The target is an excisionase-family protein from Ruminococcus that contains a DNA-binding domain, and the sequence here may cover just one domain. Its binding site is a largely helical surface with a hydrophobic centre and charged edges.

Target sequence: MTEYEAYDKLFSKYPDVVTVKDVSEMLGLGIRNTYKLFSDGKLHSLNCCKKILVTKIEVINYVLQCAQQRGE

Starting binder, a 123-residue nanobody (VHH): EVQLVESGGGLVKPGGSLRLSCAASGFPVSRVIMAWFRQAPGKEREFVSAITPTGDTAYADSVKGRFTISRDNAKNSLYLQMNSLRAEDTAVYYCAALVPVEYGGLFSMKAVWGQGTLVTVSS

Folding the sequences together gives this model.
């Protein structure tokens, strides 16, 4: 099982396109800090409506990227 | 300061059990994604198990049914219960957490790793 597949199973209850609230729950962040991931360019909103939406794939790839950095 | 300290490793015979502990400081274990990884000598690091803030879990196929991840919010600790151990489970086991950080005014998430605890499964 790849690390990507493990995180995909871990977040299986979430849909393919997730809201800021979903990301807040997935990562354990407060909503303000979750918005900062978007404003600071760490996650990218889909440009399809007024609210911030992001693919679950992008969130998982972000988690994988962070795990590879090995701390500070 | 954010720190993870693993313990509970040791020498055990095949078929035996061990429980690994990971004591966390600087953040609540209930608020972050936490995971166990392992690395055998000369091999790449391998995912073992993870738990989300909502309590959802995942396991590598090689350990599913034998290992159980859990946490204790009161002790701020993560655990890995390892049953039916096999020689191929021999590795250094690492605890990891995905925590919030800021660098240069920018917000990010970063993995914090413990130093590891050695598990040796041998006759």
């Amino acid at each position: 099982m790849t690390e990507y597949e493990a995180y995909d199973k871990l977040f299986s209850k979430y849909p393919d396109v997730v809201t800021v609230k979903d990301v807040s729950e997935m990562l354990g962040l407060g909503i303000r800090n979750t918005y900062k991931l978007f404003s600071d360019g760490k996650l990218h909103s889909l440009n399809c409506c007024k609210k911030i939406l992001v693919t679950k794939i992008e969130v998982i790839n972000y988690v994988l990227q962070c795990a590879q950095q090995r701390g500070e | 300061e954010v720190q993870l300290v693993e313990s509970g490793g040791g020498l055990v015979k095949p078929g035996g059990s061990l429980r690994l502990s990971c004591a966390a400081s600087g953040f609540p274990v209930s608020r972050v994604i936490m995971a166990w990884f392992r690395q055998a000598p000369g091999k790449e690091r391998e995912f073992v198990s993870a738990i989300t803030p909502t309590g959802d879990t995942a396991y590598a196929d090689s350990v599913k049914g034998r290992f159980t991840i859990s946490r204790d919010n009161a002790k701020n600790s993560l655990y890995l219960q390892m049953n039916s151990l096999r020689a191929e489970d021999t590795a250094v086991y690492y605890c990891a957490a995905l925590v919030p950080v800021e660098y240069g005014g920018l917000f990010s998430m970063k993995a914090v790793w413990g130093q590891g605890t050695l598990v040796t499964v041998s006759s």

All structures, and every verdict on whether a substitution strengthens, weakens or preserves binding, are computed rather than measured. Numbering is sequential along each chain and follows no antibody scheme.

At the start, the binder's CDR2 lies against target L10, F11 and K13, and CDR1 touches target L27. CDR3 covers the target from L29 to D40 and the helix bearing Y62, C66 and A67. Binder framework residues F37 and F47 rest on target E3 and A6, respectively.

Trial 1 makes R31K in CDR1, where the arginine only grazes target L27 and G28. The substitution appears inconsequential for predicted binding, and the starting design stays. Lysine grazes the same residues, though a backbone hydrogen bond between binder A111 and target C66 disappears. Exchanging positive side chains at the rim probably changes little.

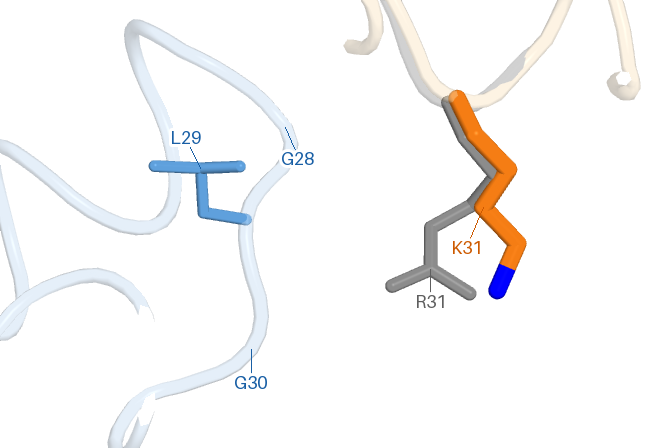
R31K near target G28, L29 and G30, with the old side chain in gray, the new one in orange and target residues in blue. Here and below, any dashes link polar atoms that lie close in one sampled model; the text counts only contacts that most of the models share.

Trial 2 makes Y103K in CDR3, replacing a tyrosine with no consistent target contact. Carrying it, the binder forms a predicted interaction that matches that of the starting design, which is retained. Lysine finds no lasting partner either, which likely explains the tie. The bond between binder A111 and target C66 is again absent, at no evident cost.

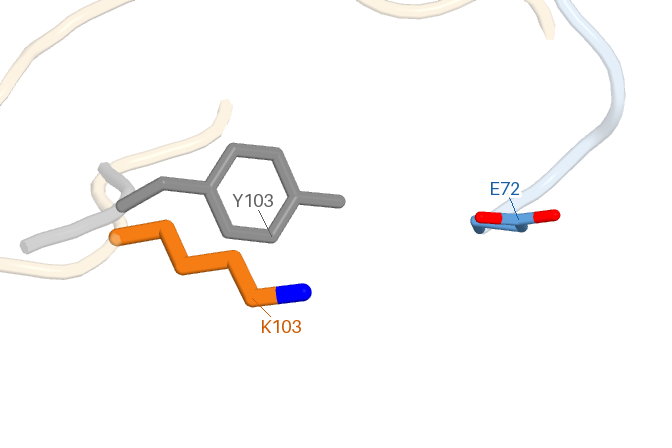
Y103K, shown with target E72.

Trial 3 makes A58L in CDR2, where alanine sits against target L10. Following the substitution, predicted binding is reduced, and alanine stays. The variant cannot be placed on the target with confidence, so its contacts offer no explanation. One possibility is that leucine needs more room than this spot provides.

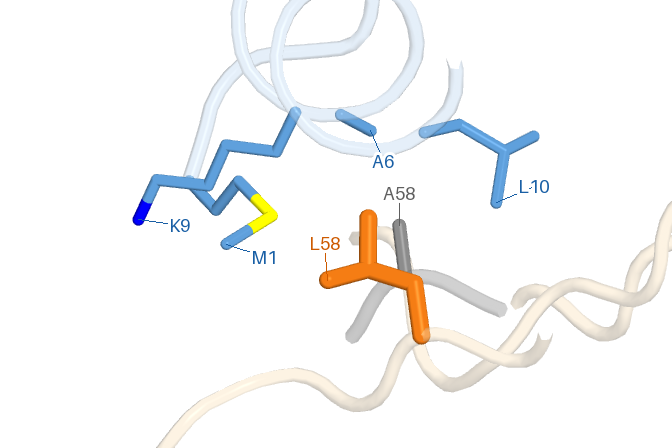
A58L, shown with target M1, A6, K9 and L10.

Trial 4 makes F107L in CDR3. The phenylalanine lies against target L29, N33, K36 and L37, and its backbone hydrogen-bonds to target D40. Our model suggests that F107L enhances recognition of the target, making this the best design so far. Leucine keeps all these contacts except L29 and adds a backbone hydrogen bond to target K42. Target K36 loses its salt bridge with binder E102 but bonds to the backbone of binder G105, and binder A111 loses its bond to target C66. The smaller hydrophobic side chain may let the loop backbone settle closer to the target.

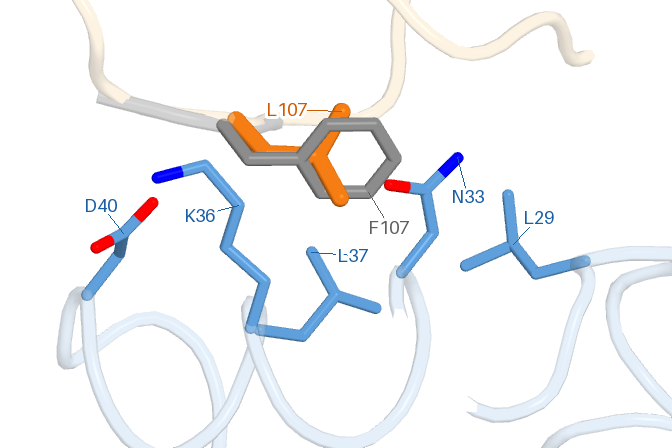
F107L among target L29, N33, K36, L37 and D40.

Trial 5 repeats R31K, now with F107L in place and the arginine still skimming target L27 and G28. According to the structural model, it leaves binding unaffected, and it is not kept. Lysine makes the same marginal contacts, as expected of a peripheral position.

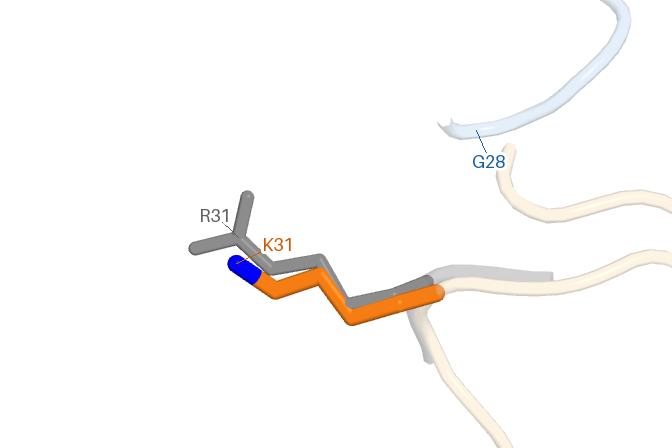
R31K, shown with target G28.

Trial 6 makes T52R in CDR2, where threonine rests on target L10. The substitution appears strongly detrimental to predicted binding and is dropped. Arginine touches target L10 and F11 and hydrogen-bonds to Y14, but it also brings a positive charge close to target K13. Repulsion and added bulk probably outweigh the new contacts.

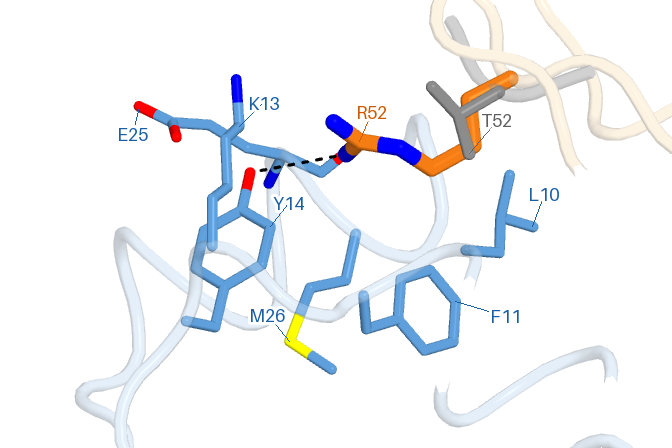
T52R among target L10, F11, K13, Y14, E25 and M26.

Trial 7 makes A111M in CDR3, where alanine contacts target A67. With methionine, the modelled interaction is stronger than that of the best design so far, and A111M joins F107L. The partner is still target A67, while binder M109 loses contact with target C66. No new contact explains the gain, though the longer, flexible side chain may cover this nonpolar patch more fully.

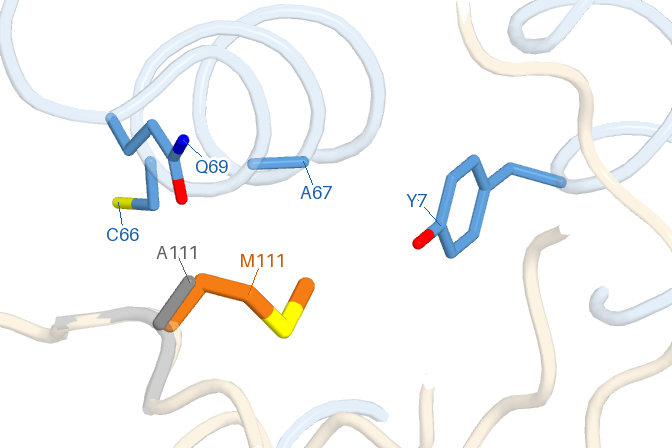
A111M beside target Y7, C66, A67 and Q69.

Trial 8 makes I33L in CDR1, where isoleucine at this stage touches target F11. Predicted binding is enhanced after the substitution, so it too is carried forward. Leucine reaches both L10 and F11 of the target, and binder W113 gains contact with target A67. Since the two side chains are isomers, the benefit likely comes from shape, with leucine branching farther from the backbone.

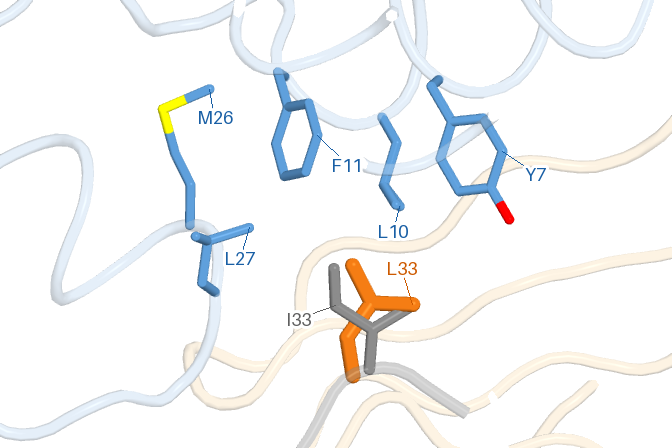
I33L among target Y7, L10, F11, M26 and L27.

Trial 9 makes S108V in CDR3, where serine lies against target K42. Our model suggests that S108V severely hinders recognition, so serine stays. Valine only brushes target K42 and Y62. Hydrogen bonds are lost from the binder's L107 backbone to target K42, and from binder R45 to the backbone of target A67. A beta-branched residue may distort this stretch of the loop.

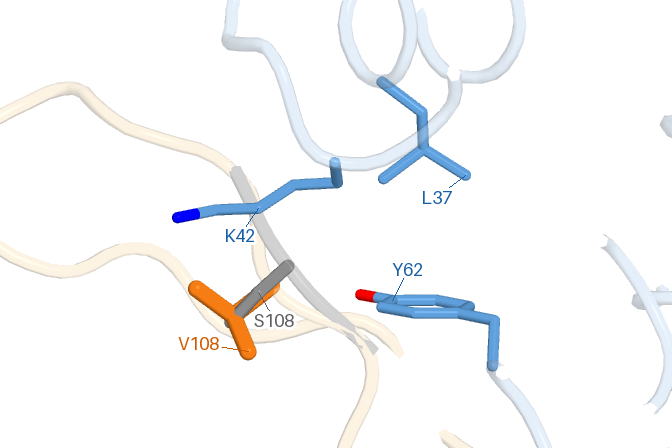
S108V beside target L37, K42 and Y62.

Trial 10 makes L106G in CDR3, removing a side chain that leans on target D40. According to the structural model, this decreases binding, and leucine is retained. Glycine hardly reaches D40, binder G105 loses its bond to target K36, and binder S108 leaves target K42. In exchange, binder L107 touches target L29 and S108 hydrogen-bonds to target Y62. The leucine probably helps hold the loop's shape as well as supplying contact.

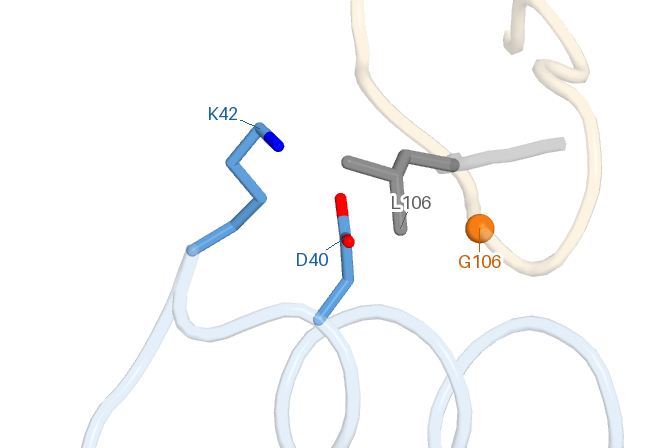
L106G beside target D40 and K42.

Trial 11 makes A50K in CDR2, where alanine touches target L10. It appears to make little difference to computed binding and is not kept. Lysine lies along L10 and hydrogen-bonds to its backbone, but the binder docks differently. The tie therefore does not show that lysine fits the original arrangement.

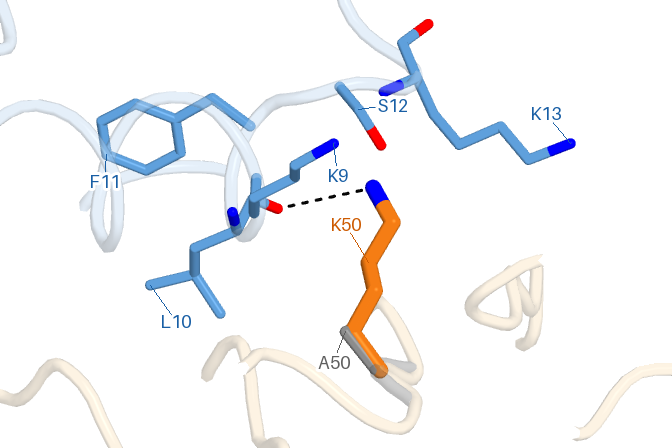
A50K with target K9, L10, F11, S12 and K13, the old binder superimposed on the new pose.

Trial 12 makes M111W, replacing the CDR3 methionine that rests on target A67. Carrying tryptophan, the binder forms a far weaker predicted interaction than the best design so far, so methionine stays. The new residue contacts target Y7, V63, C66 and A67 and hydrogen-bonds to the V63 backbone. However, binder L33 loses target F11, binder L98 loses target C66, and binder R45 loses its bond to target A67. The rigid ring seems to gain its contacts by displacing other parts of the interface.

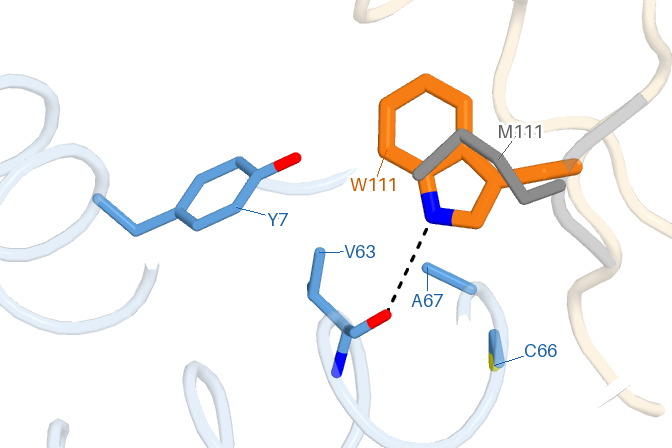
M111W among target Y7, V63, C66 and A67.

Trial 13 makes S108G, returning to the serine against target K42. Following this substitution, predicted binding is essentially unaltered, and serine is kept. Glycine sits loosely by target L37, K42 and Y62. Binder A58 and Y103 gain contact with target K9 and E72, respectively, while binder R45 loses its bond to target A67 and binder W113 leaves target R70. Since glycine is tolerated, valine's penalty more likely reflects its branched bulk than the missing hydroxyl.

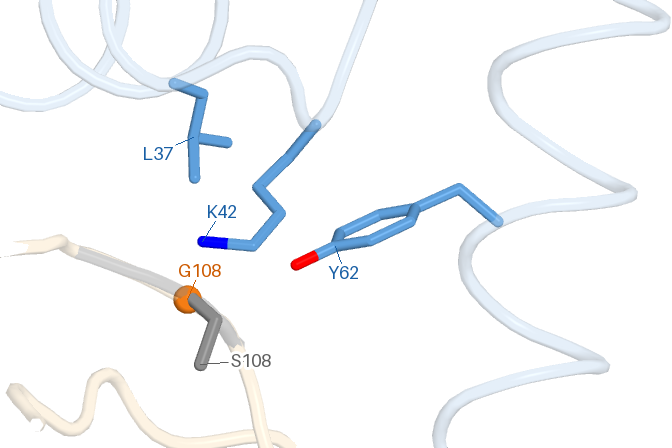
S108G beside target L37, K42 and Y62.

Trial 14 makes T52S, taking a methyl group off the CDR2 threonine that meets target L10. According to the structural model, T52S increases binding, and it is carried forward. Serine still touches L10, while binder P53 gains target E25 and M26 and binder T54 gains target E25. Binder R45 loses its bond to target A67, and binder M109 loses target L37. A smaller residue may let CDR2 approach more closely, which also fits the result with arginine.

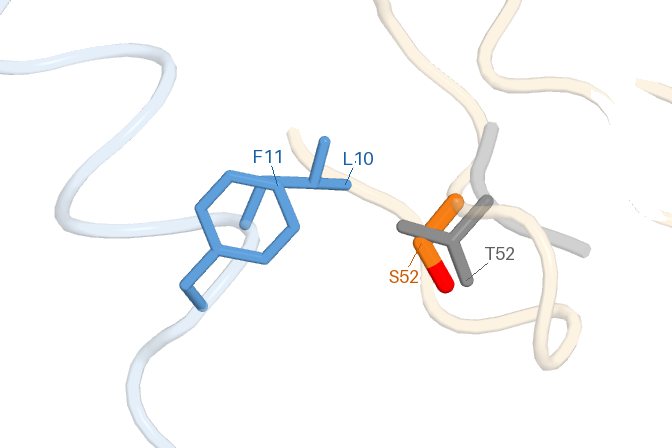
T52S beside target L10 and F11.

Trial 15 makes L107W in CDR3. The leucine contacts target N33, K36 and L37, with backbone hydrogen bonds to target D40 and K42. The substitution appears detrimental to modelled binding, and leucine stays. Tryptophan gives up L37 and the K42 bond, binder G105 loses its bond to target K36, and binder S108 comes off target K42. As with phenylalanine, a large aromatic ring probably keeps the loop from seating fully.

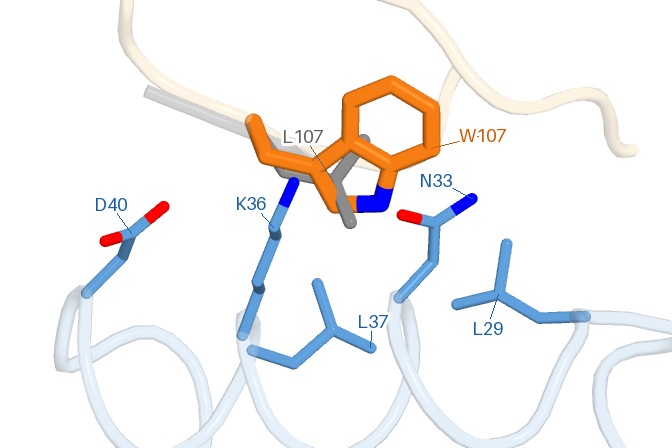
L107W among target L29, N33, K36, L37 and D40.

Trial 16 makes D56L in CDR2, where aspartate lies against target K13 and forms a salt bridge with it. With leucine, the predicted interaction is on a par with that of the best design so far, which is retained. Leucine still touches K13, but the salt bridge goes, along with the hydrogen bond from binder T54 to K13 and the contact of binder W113 with target A67. These polar links may be worth little because water competes for them.

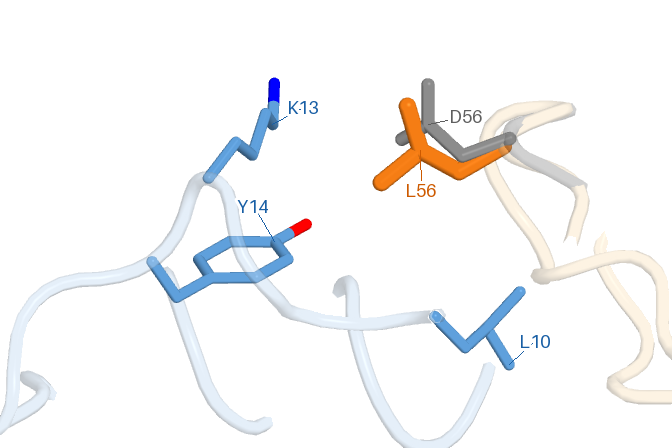
D56L beside target L10, K13 and Y14.

Trial 17 makes T54V in CDR2, where threonine hydrogen-bonds to target K13 and touches target E25. Our model suggests that T54V does not affect recognition, and it is not kept. Valine has a similar shape and preserves the E25 contact without the hydrogen bond, again implying that polar links to K13 contribute little.

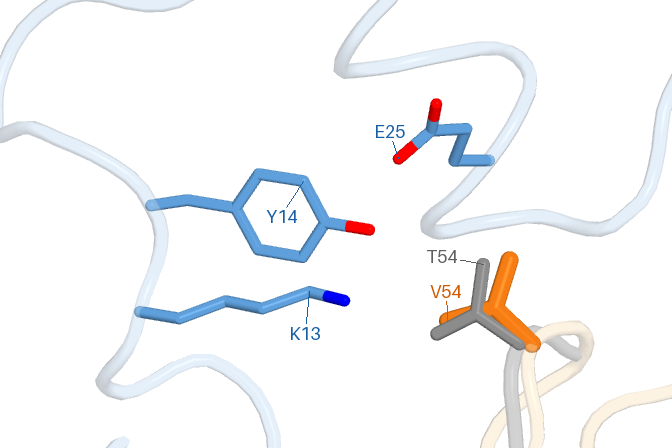
T54V beside target K13, Y14 and E25.

The best design overall comes from trial 14 and carries I33L, T52S, F107L and A111M. It is predicted to bind far better than the starting design, and its interface is modelled with confidence.

Final sequence: EVQLVESGGGLVKPGGSLRLSCAASGFPVSRVLMAWFRQAPGKEREFVSAISPTGDTAYADSVKGRFTISRDNAKNSLYLQMNSLRAEDTAVYYCAALVPVEYGGLLSMKMVWGQGTLVTVSS

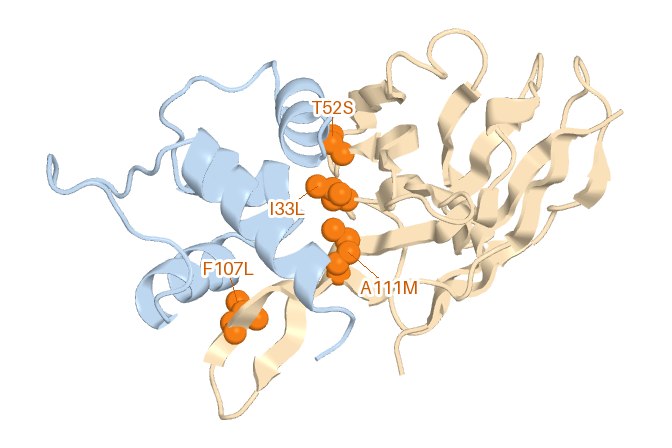
The whole final complex, with the target in pale blue, the binder in pale orange and the side chains that differ from the start as orange spheres.

Against this target, the predictions favor medium-sized hydrophobic side chains at the main contacts. These are binder L33 on target Y7, L10 and F11, binder L107 on target N33, K36 and L37, and binder M111 on target A67. Binder F37, F47, L98, P100 and M109 also line the interface, though no trial tests them.

Around these contacts, the predictions favor residues that seem to let the loops lie close. In the binder's CDR2, that means serine at 52 and alanine at 58. In CDR3, it means leucine at 106 and serine or glycine at 108, preserving backbone hydrogen bonds to target K36, D40 and K42. Binder positions 31, 54, 56 and 103 tolerate the substitutions tried, while lysine at 50 is tolerated with a change of pose.

In the binder, the predictions disfavor large aromatics at 107, tryptophan at 111, valine at 108, glycine at 106, leucine at 58, and arginine at 52 near target K13. A side chain that gains contacts of its own can still lower predicted binding, so each is best judged by how the whole interface sits around it.